Biochemist: The target is a bacterial DeoR/GlpR family transcription regulator: MRALPTTLADQPVRTTSDGSPPSSEEGEGVGGGAASAPPELDEAAPDRGRSAGAIDNRRKLMLEQIVRRGSAQVDELAARFGVSRMTIHRDLDALAERGMVRKQHGGVTIHESNTVESSFSYRTHLAERQKSAIARAAADLVQPGQSIILDESTTTLLMAPHLLSRTPLHVITNGIAMIDQLKEAHGIQLIGLGGTHNPRLNAFFGLICENAIASLRANICFMSTSAVLSGVAYHQDEEVLKIKRALMSIAQTRVLIVDSSKFGVTALNRLAALDAFDVVITDAGLPAHDRERLAEQKVNVTIVDA

The starting design is a 64-residue minibinder: SRERFLALLAELEEILERTGLMTDEMRRDFRRIREVAERGPSVEEARRLLARFFDEYEYQIFNH

This is the structural model for those sequences.
Amino acid sequence: MRALPTTLADQPVRTTSDGSPPSSEEGEGVGGGAASAPPELDEAAPDRGRSAGAIDNRRKLMLEQIVRRGSAQVDELAARFGVSRMTIHRDLDALAERGMVRKQHGGVTIHESNTVESSFSYRTHLAERQKSAIARAAADLVQPGQSIILDESTTTLLMAPHLLSRTPLHVITNGIAMIDQLKEAHGIQLIGLGGTHNPRLNAFFGLICENAIASLRANICFMSTSAVLSGVAYHQDEEVLKIKRALMSIAQTRVLIVDSSKFGVTALNRLAALDAFDVVITDAGLPAHDRERLAEQKVNVTIVDA
Amino acid sequence: SRERFLALLAELEEILERTGLMTDEMRRDFRRIREVAERGPSVEEARRLLARFFDEYEYQIFNH
């Protein structure tokens, strides 16, 4: 038996949160996502929104919202991102100079044709970059000899390339794409969870899947979620939520990996408070007020630069 | 603008394949969008199909 390395739980830590609303939650009334504007964040927190990475990410998230809805009001954006109206005006000026939006009375609209295609490219590329950085950091927590759970999410799927240097492993998953990626990997013993197939999510769910999970134990569970609001993870699909809860229940350590765009968004079903996870990994796009909330909850947050 | 649209489709396809979310149905829909963009009188129909593709698979692509 090989000696266990010093646990990666010695990884740095601590706290952050937030992403912009993902496009998919648009039909769920999530546009205003997070709680009302944090009133004291205006002007009072000089470090908020000043780093080049945070400014770039805020502008990207603003563009996503404007493209999704066709327009936005300055007050709405200031409340959403926890920055002053002057900061929003500077952001909008920068986007307008690039031809992405048009300013109008108290707000902004999406600039003419072509922006839909550019927005899809921008959003898709950003999401892949953020998820890849998060997945790499999550894989660093994996030690040879462990049994790990990878859920059906796209963020955990991006961990797969990084696991090959951490073998031998047992990997438990209900995701068909994960099974496809790992089924021939040397040093990985794969346990594929079957059940009711959901073709939209390319994964298995349902009672058969739940019963299979109940027969197992794991060292670490890695999972993602579709929404985080006020330090609580939510998910739109009840069948997915049931499996995520079951996976959490059989692991010694629970790791949530979630890009910042999921923060300030809600969904129908409550999954768990974020302090139910031993580690939360997200990217630098997390707004300051979500970071502060997670610190108050004493959530162990790791922020990656994407 | 046909050239730019086809370059966009290629870029999007590469990213979606790397995320592992492309089902056979999604690939078929994407291939159809490309075919319409290449053969049609303009890219306008292909643009509508692409927008519909993202509406249909939005959750899967961004929130899964």

How does it sit?

Structural biologist: Mainly on its first and third helices, against a target helix that presents E117, F120, S121, R123, T124 and E128. The binder's C-terminal end reaches the target's loops around T154 and R200. Structures and binding effects here are all computed and may be mistaken.

Biochemist: Take L8Y/F54M/Q60S. The binder's L8 rests on the target's E117, F54 on F120, and Q60 hydrogen-bonds to the R200 backbone.

Structural biologist: This mutant is predicted to impair binding. It has no reliable placement, and the three swaps can't be separated.

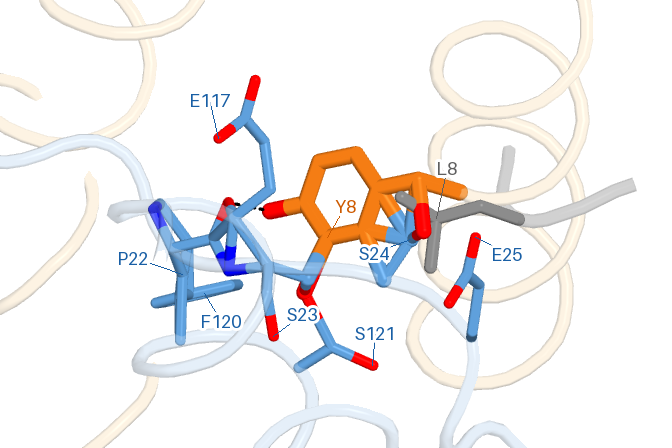
L8Y near the target's E117, F120 and S121, with the old side chain gray, the new one orange and target residues blue. The close-ups each come from a single predicted structure, whose polar contacts are dashed; the discussion ignores those that don't recur across predictions.

Biochemist: What about F62E? That ring lies against the target's R123 and T124, while its backbone bonds to K262.

Structural biologist: Predicted binding is weaker, and the pose is uncertain. A charge near arginine probably can't replace the ring's packing.

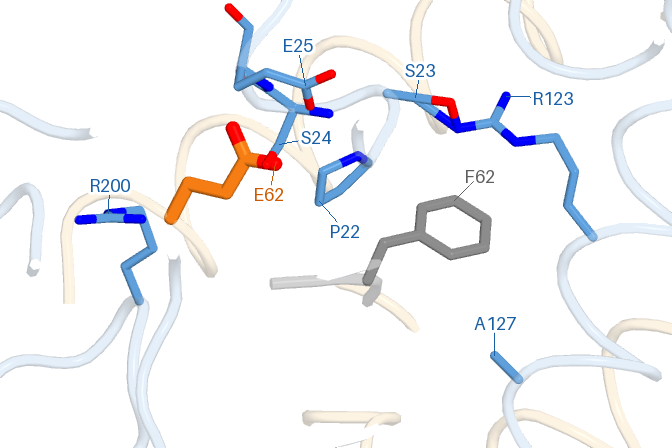
F62E overlaid on the earlier pose, with the target's R123, A127 and R200.

Biochemist: And L8I/H64Q? L8 touches the target's E117; H64 bonds to the E152 backbone and touches S153, T154 and L201.

Structural biologist: A predicted gain, so this becomes the parent sequence. I8 keeps its contact, while Q64's backbone hydrogen-bonds to the target's K131, T154 and T155, although Q60 loses its bond. A better-seated terminus may explain it, but neither swap is tested alone.

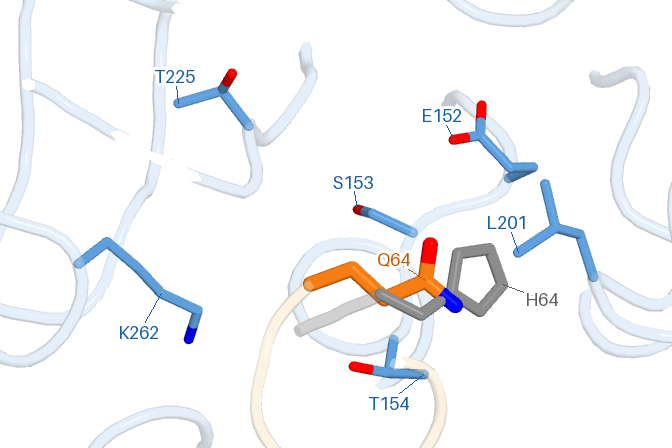
H64Q beside the target's E152, S153, T154 and L201.

Biochemist: Consider L21N/E58L/Y59W. L21 touches the target's T154, E58 pairs with R123, and Y59 now bonds to H235.

Structural biologist: It ranks far lower, with no dependable pose. Removing a nonpolar contact, a salt bridge and a hydrogen-bonding hydroxyl together may be too much.

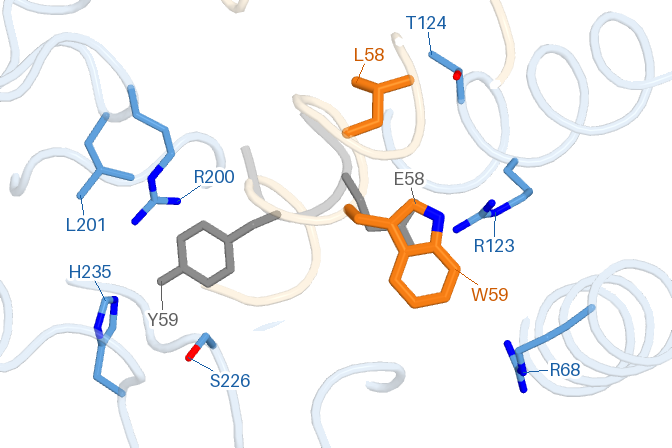
Y59W and E58L overlaid on the earlier pose, with the target's R123, L201 and H235.

Biochemist: What does L12F do? The leucine nestles against the target's F120, S121 and T124.

Structural biologist: It brings a large predicted loss, and the binder finds no convincing position. The rigid ring is probably too bulky where these helices meet.

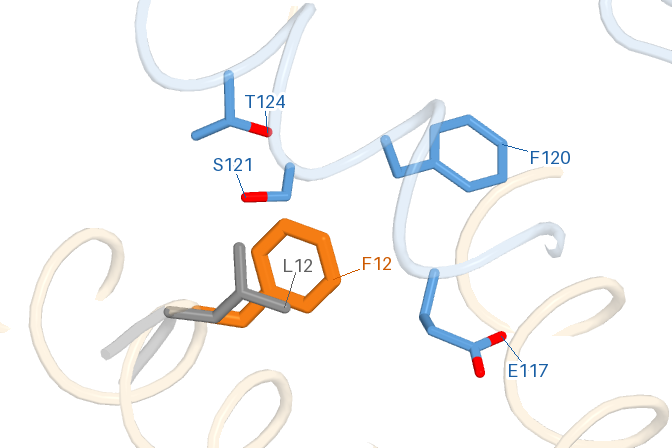
L12F among the target's F120, S121 and T124.

Biochemist: How about T19N, where threonine touches the target's E128 and L158?

Structural biologist: Predicted binding is about unchanged, so the parent sequence stays. N19 gains a hydrogen bond to the target's E128, but the L158 contact and some of L12's and Q64's contacts go. Those effects may cancel.

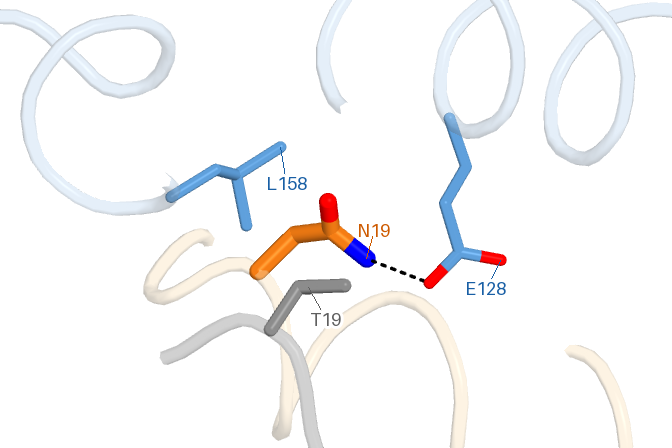
T19N with the target's E128 and L158.

Biochemist: And Q60Y? The glutamine leans on the target's R200.

Structural biologist: That is expected to enhance affinity greatly, and we carry it forward. Y60 lies against the target's T154, L201 and N202 and hydrogen-bonds to N202. Tyrosine likely suits this partly polar patch by offering both a broad ring and a hydroxyl, outweighing some contacts lost at Q64.

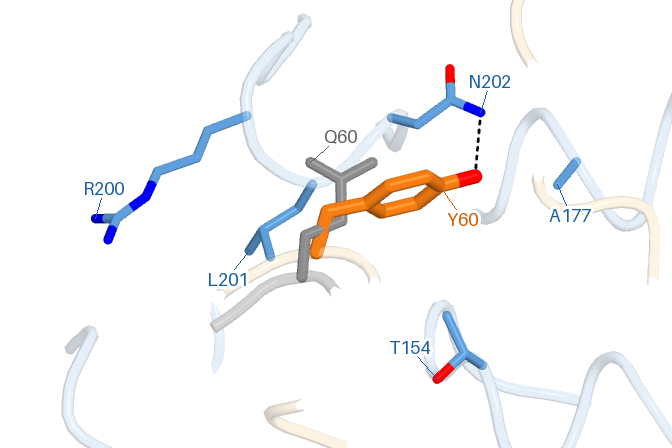
Q60Y amid the target's T154, R200, L201 and N202.

Biochemist: Take L50F/N63G. L50 sits on the target's V116 and E117; N63 only grazes T225, S226, H235 and K262.

Structural biologist: It ranks about level, and neither swap is kept. F50 also reaches the target's F120, G63 still makes little contact, and Q64 gains a backbone bond to T154 while losing one to S224.

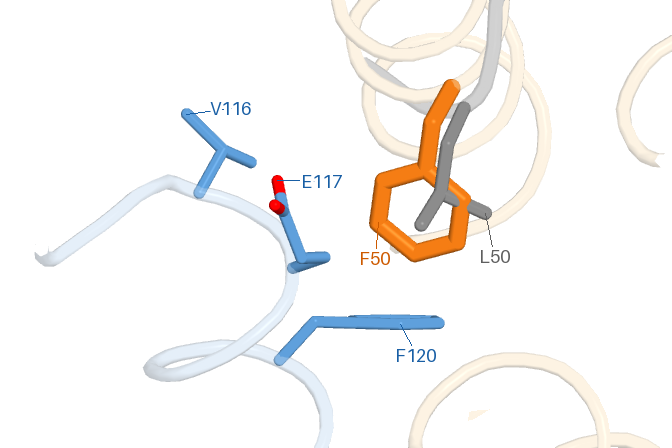
L50F against the target's V116, E117 and F120.

Biochemist: What about L12A/R18K? L12 contacts the target's F120, S121 and T124, and R18 forms a salt bridge with E128.

Structural biologist: Predicted binding is much weaker. A12 no longer reaches the target's S121, K18 hardly meets E128, and the binder's E11 loses its bond to S121. Underfilling position 12 and losing the bridge could both contribute.

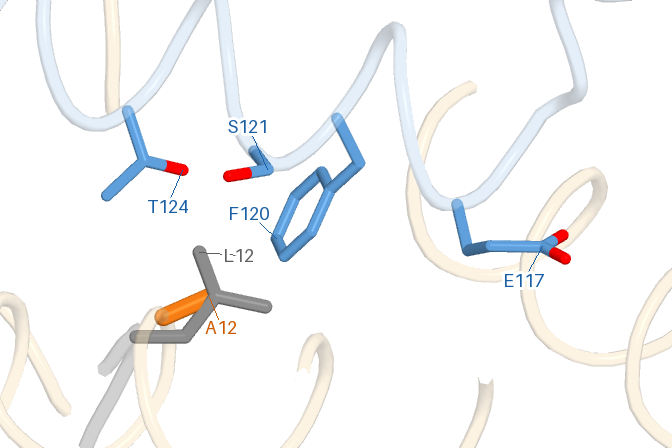
L12A facing the target's F120, S121 and T124.

Biochemist: And L50F alone, replacing that leucine on the target's V116 and E117?

Structural biologist: It is predicted to impair binding sharply. The ring again reaches the target's F120, but the binder's R47 and A51 leave V116, and Y60 loses its bond to N202. The bulk may shift the helix. Since the pair with N63G ranks level, glycine apparently compensates.

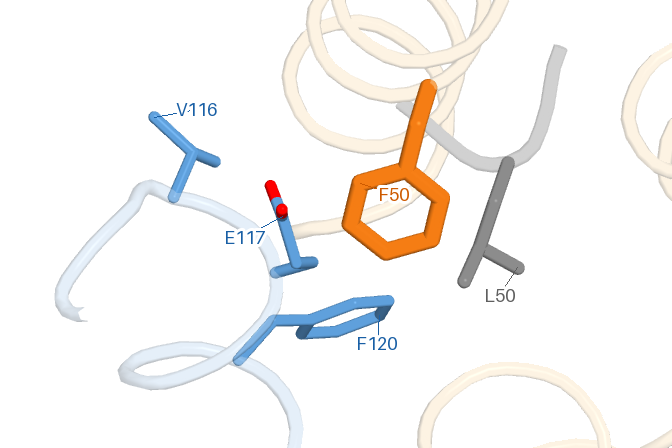
L50F with the target's V116, E117 and F120.

Biochemist: Consider R47E/F53Y. R47 touches the target's T115 and V116 and pairs with E117; F53 has no consistent contact.

Structural biologist: This is expected to reduce affinity severely, and no trustworthy pose emerges. I suspect repulsion between the binder's E47 and the target's E117, though F53Y could contribute.

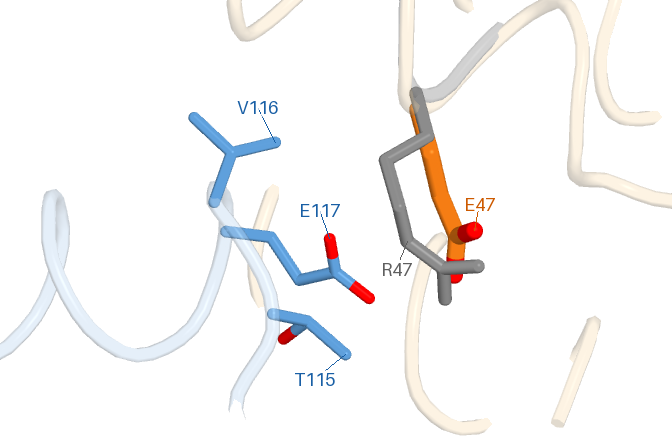
R47E overlaid on the earlier pose, with the target's T115, V116 and E117.

Biochemist: How about L12I/F54A/N63G? L12 and F54 both meet the target's F120, and N63 just brushes the region around T225.

Structural biologist: This mutant is predicted to improve binding and becomes the parent sequence. I12 and A54 both still touch the target's F120, Y59 bonds to H235, and Q64's backbone bonds to that of T154. Less bulk and a flexible glycine may let the C-terminal end settle, but the credit belongs to the set.

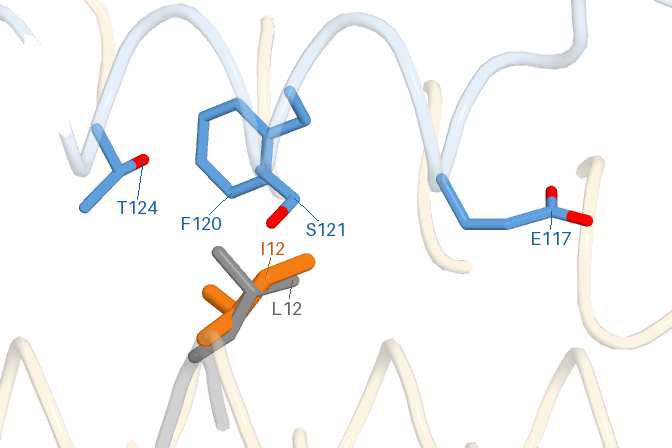
L12I near the target's F120, S121 and T124.

Biochemist: What of E11W? The glutamate hydrogen-bonds to the target's S121.

Structural biologist: There is essentially no predicted change, so E11 stays. Tryptophan lies across the target's S121 and H125, perhaps making up in packing for the missing bond.

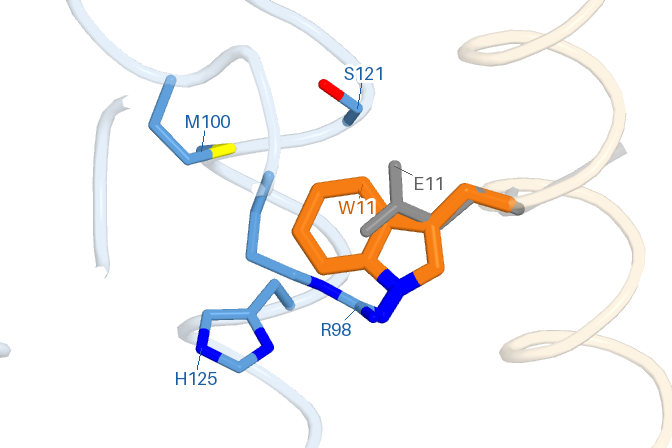
E11W beside the target's S121 and H125.

Biochemist: And I15L/T19F/F62E? I15 touches the target's T124, H125 and E128; T19 touches E128 and L158; F62 covers F120, R123, T124 and A127.

Structural biologist: It ranks lower. L15 and F19 keep the same neighbors. E62 forms salt bridges with the target's K60 and R123 but sits near the target's E64, and the binder's R18 and E58 lose their bridges. Given the earlier predicted loss with F62E alone, the missing ring is the likeliest cause.

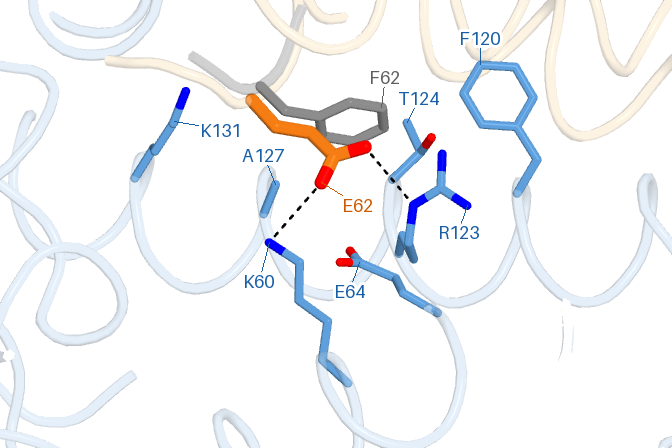
F62E among the target's K60, E64, F120 and R123.

Biochemist: What about I12Q, where isoleucine rests on the target's F120 and S121?

Structural biologist: A predicted loss. Q12 hydrogen-bonds to the target's S121 and T124, but E11's bond to S121, I15's contact with T124 and Q64's backbone pairing with T154 disappear. Burying an amide here probably costs more than its bonds repay.

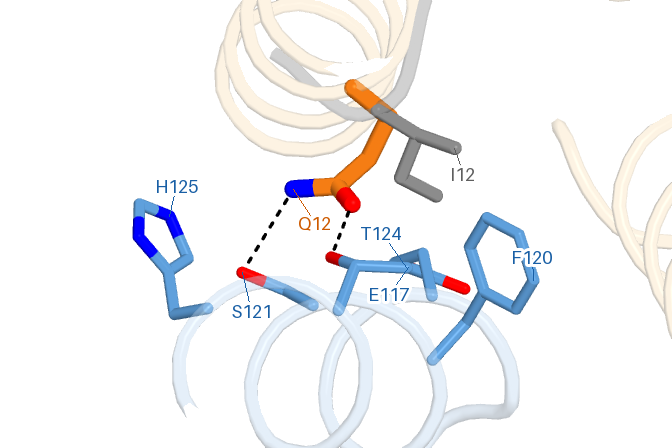
I12Q with the target's F120, S121 and T124.

Biochemist: Which design comes out best overall?

Structural biologist: The one carrying L8I/L12I/F54A/Q60Y/N63G/H64Q, which ranks far higher than the start and has a confidently modelled interface: SRERFLAILAEIEEILERTGLMTDEMRRDFRRIREVAERGPSVEEARRLLARFADEYEYYIFGQ

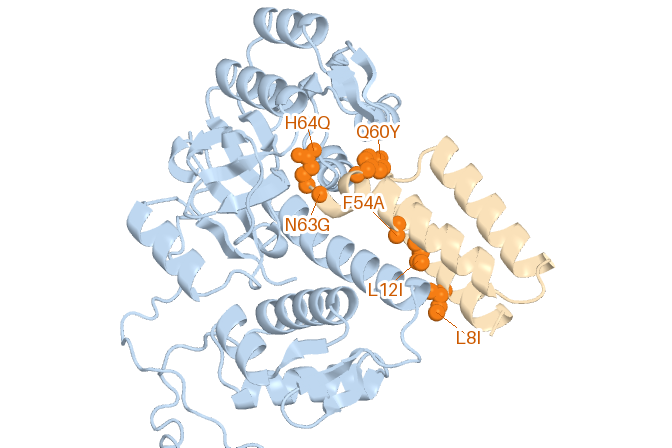
The whole final complex, with the target pale blue, the binder pale orange and side chains that differ from the start as orange spheres.

Biochemist: So what does this target want from a binder?

Structural biologist: The predictions favor nonpolar side chains of the right size around the target's F120: leucine or isoleucine at binder position 12, leucine at 50 and phenylalanine at 62, with alanine enough at 54. The clearest single predicted gain is tyrosine at 60, packing on the target's L201 and bonding to N202. Nearby, Y59 and Q64 supply hydrogen bonds, and glycine appears to suit 63.

They also favor keeping the binder's R47, E58 and R18 opposite the target's E117, R123 and E128, though each is changed only alongside other swaps. Binder positions 11 and 19 seem more forgiving. Avoid phenylalanine, glutamine and probably alanine at 12, phenylalanine on its own at 50, and glutamate at 62 or, probably, 47. Extra contacts don't guarantee stronger predicted binding when they displace existing ones.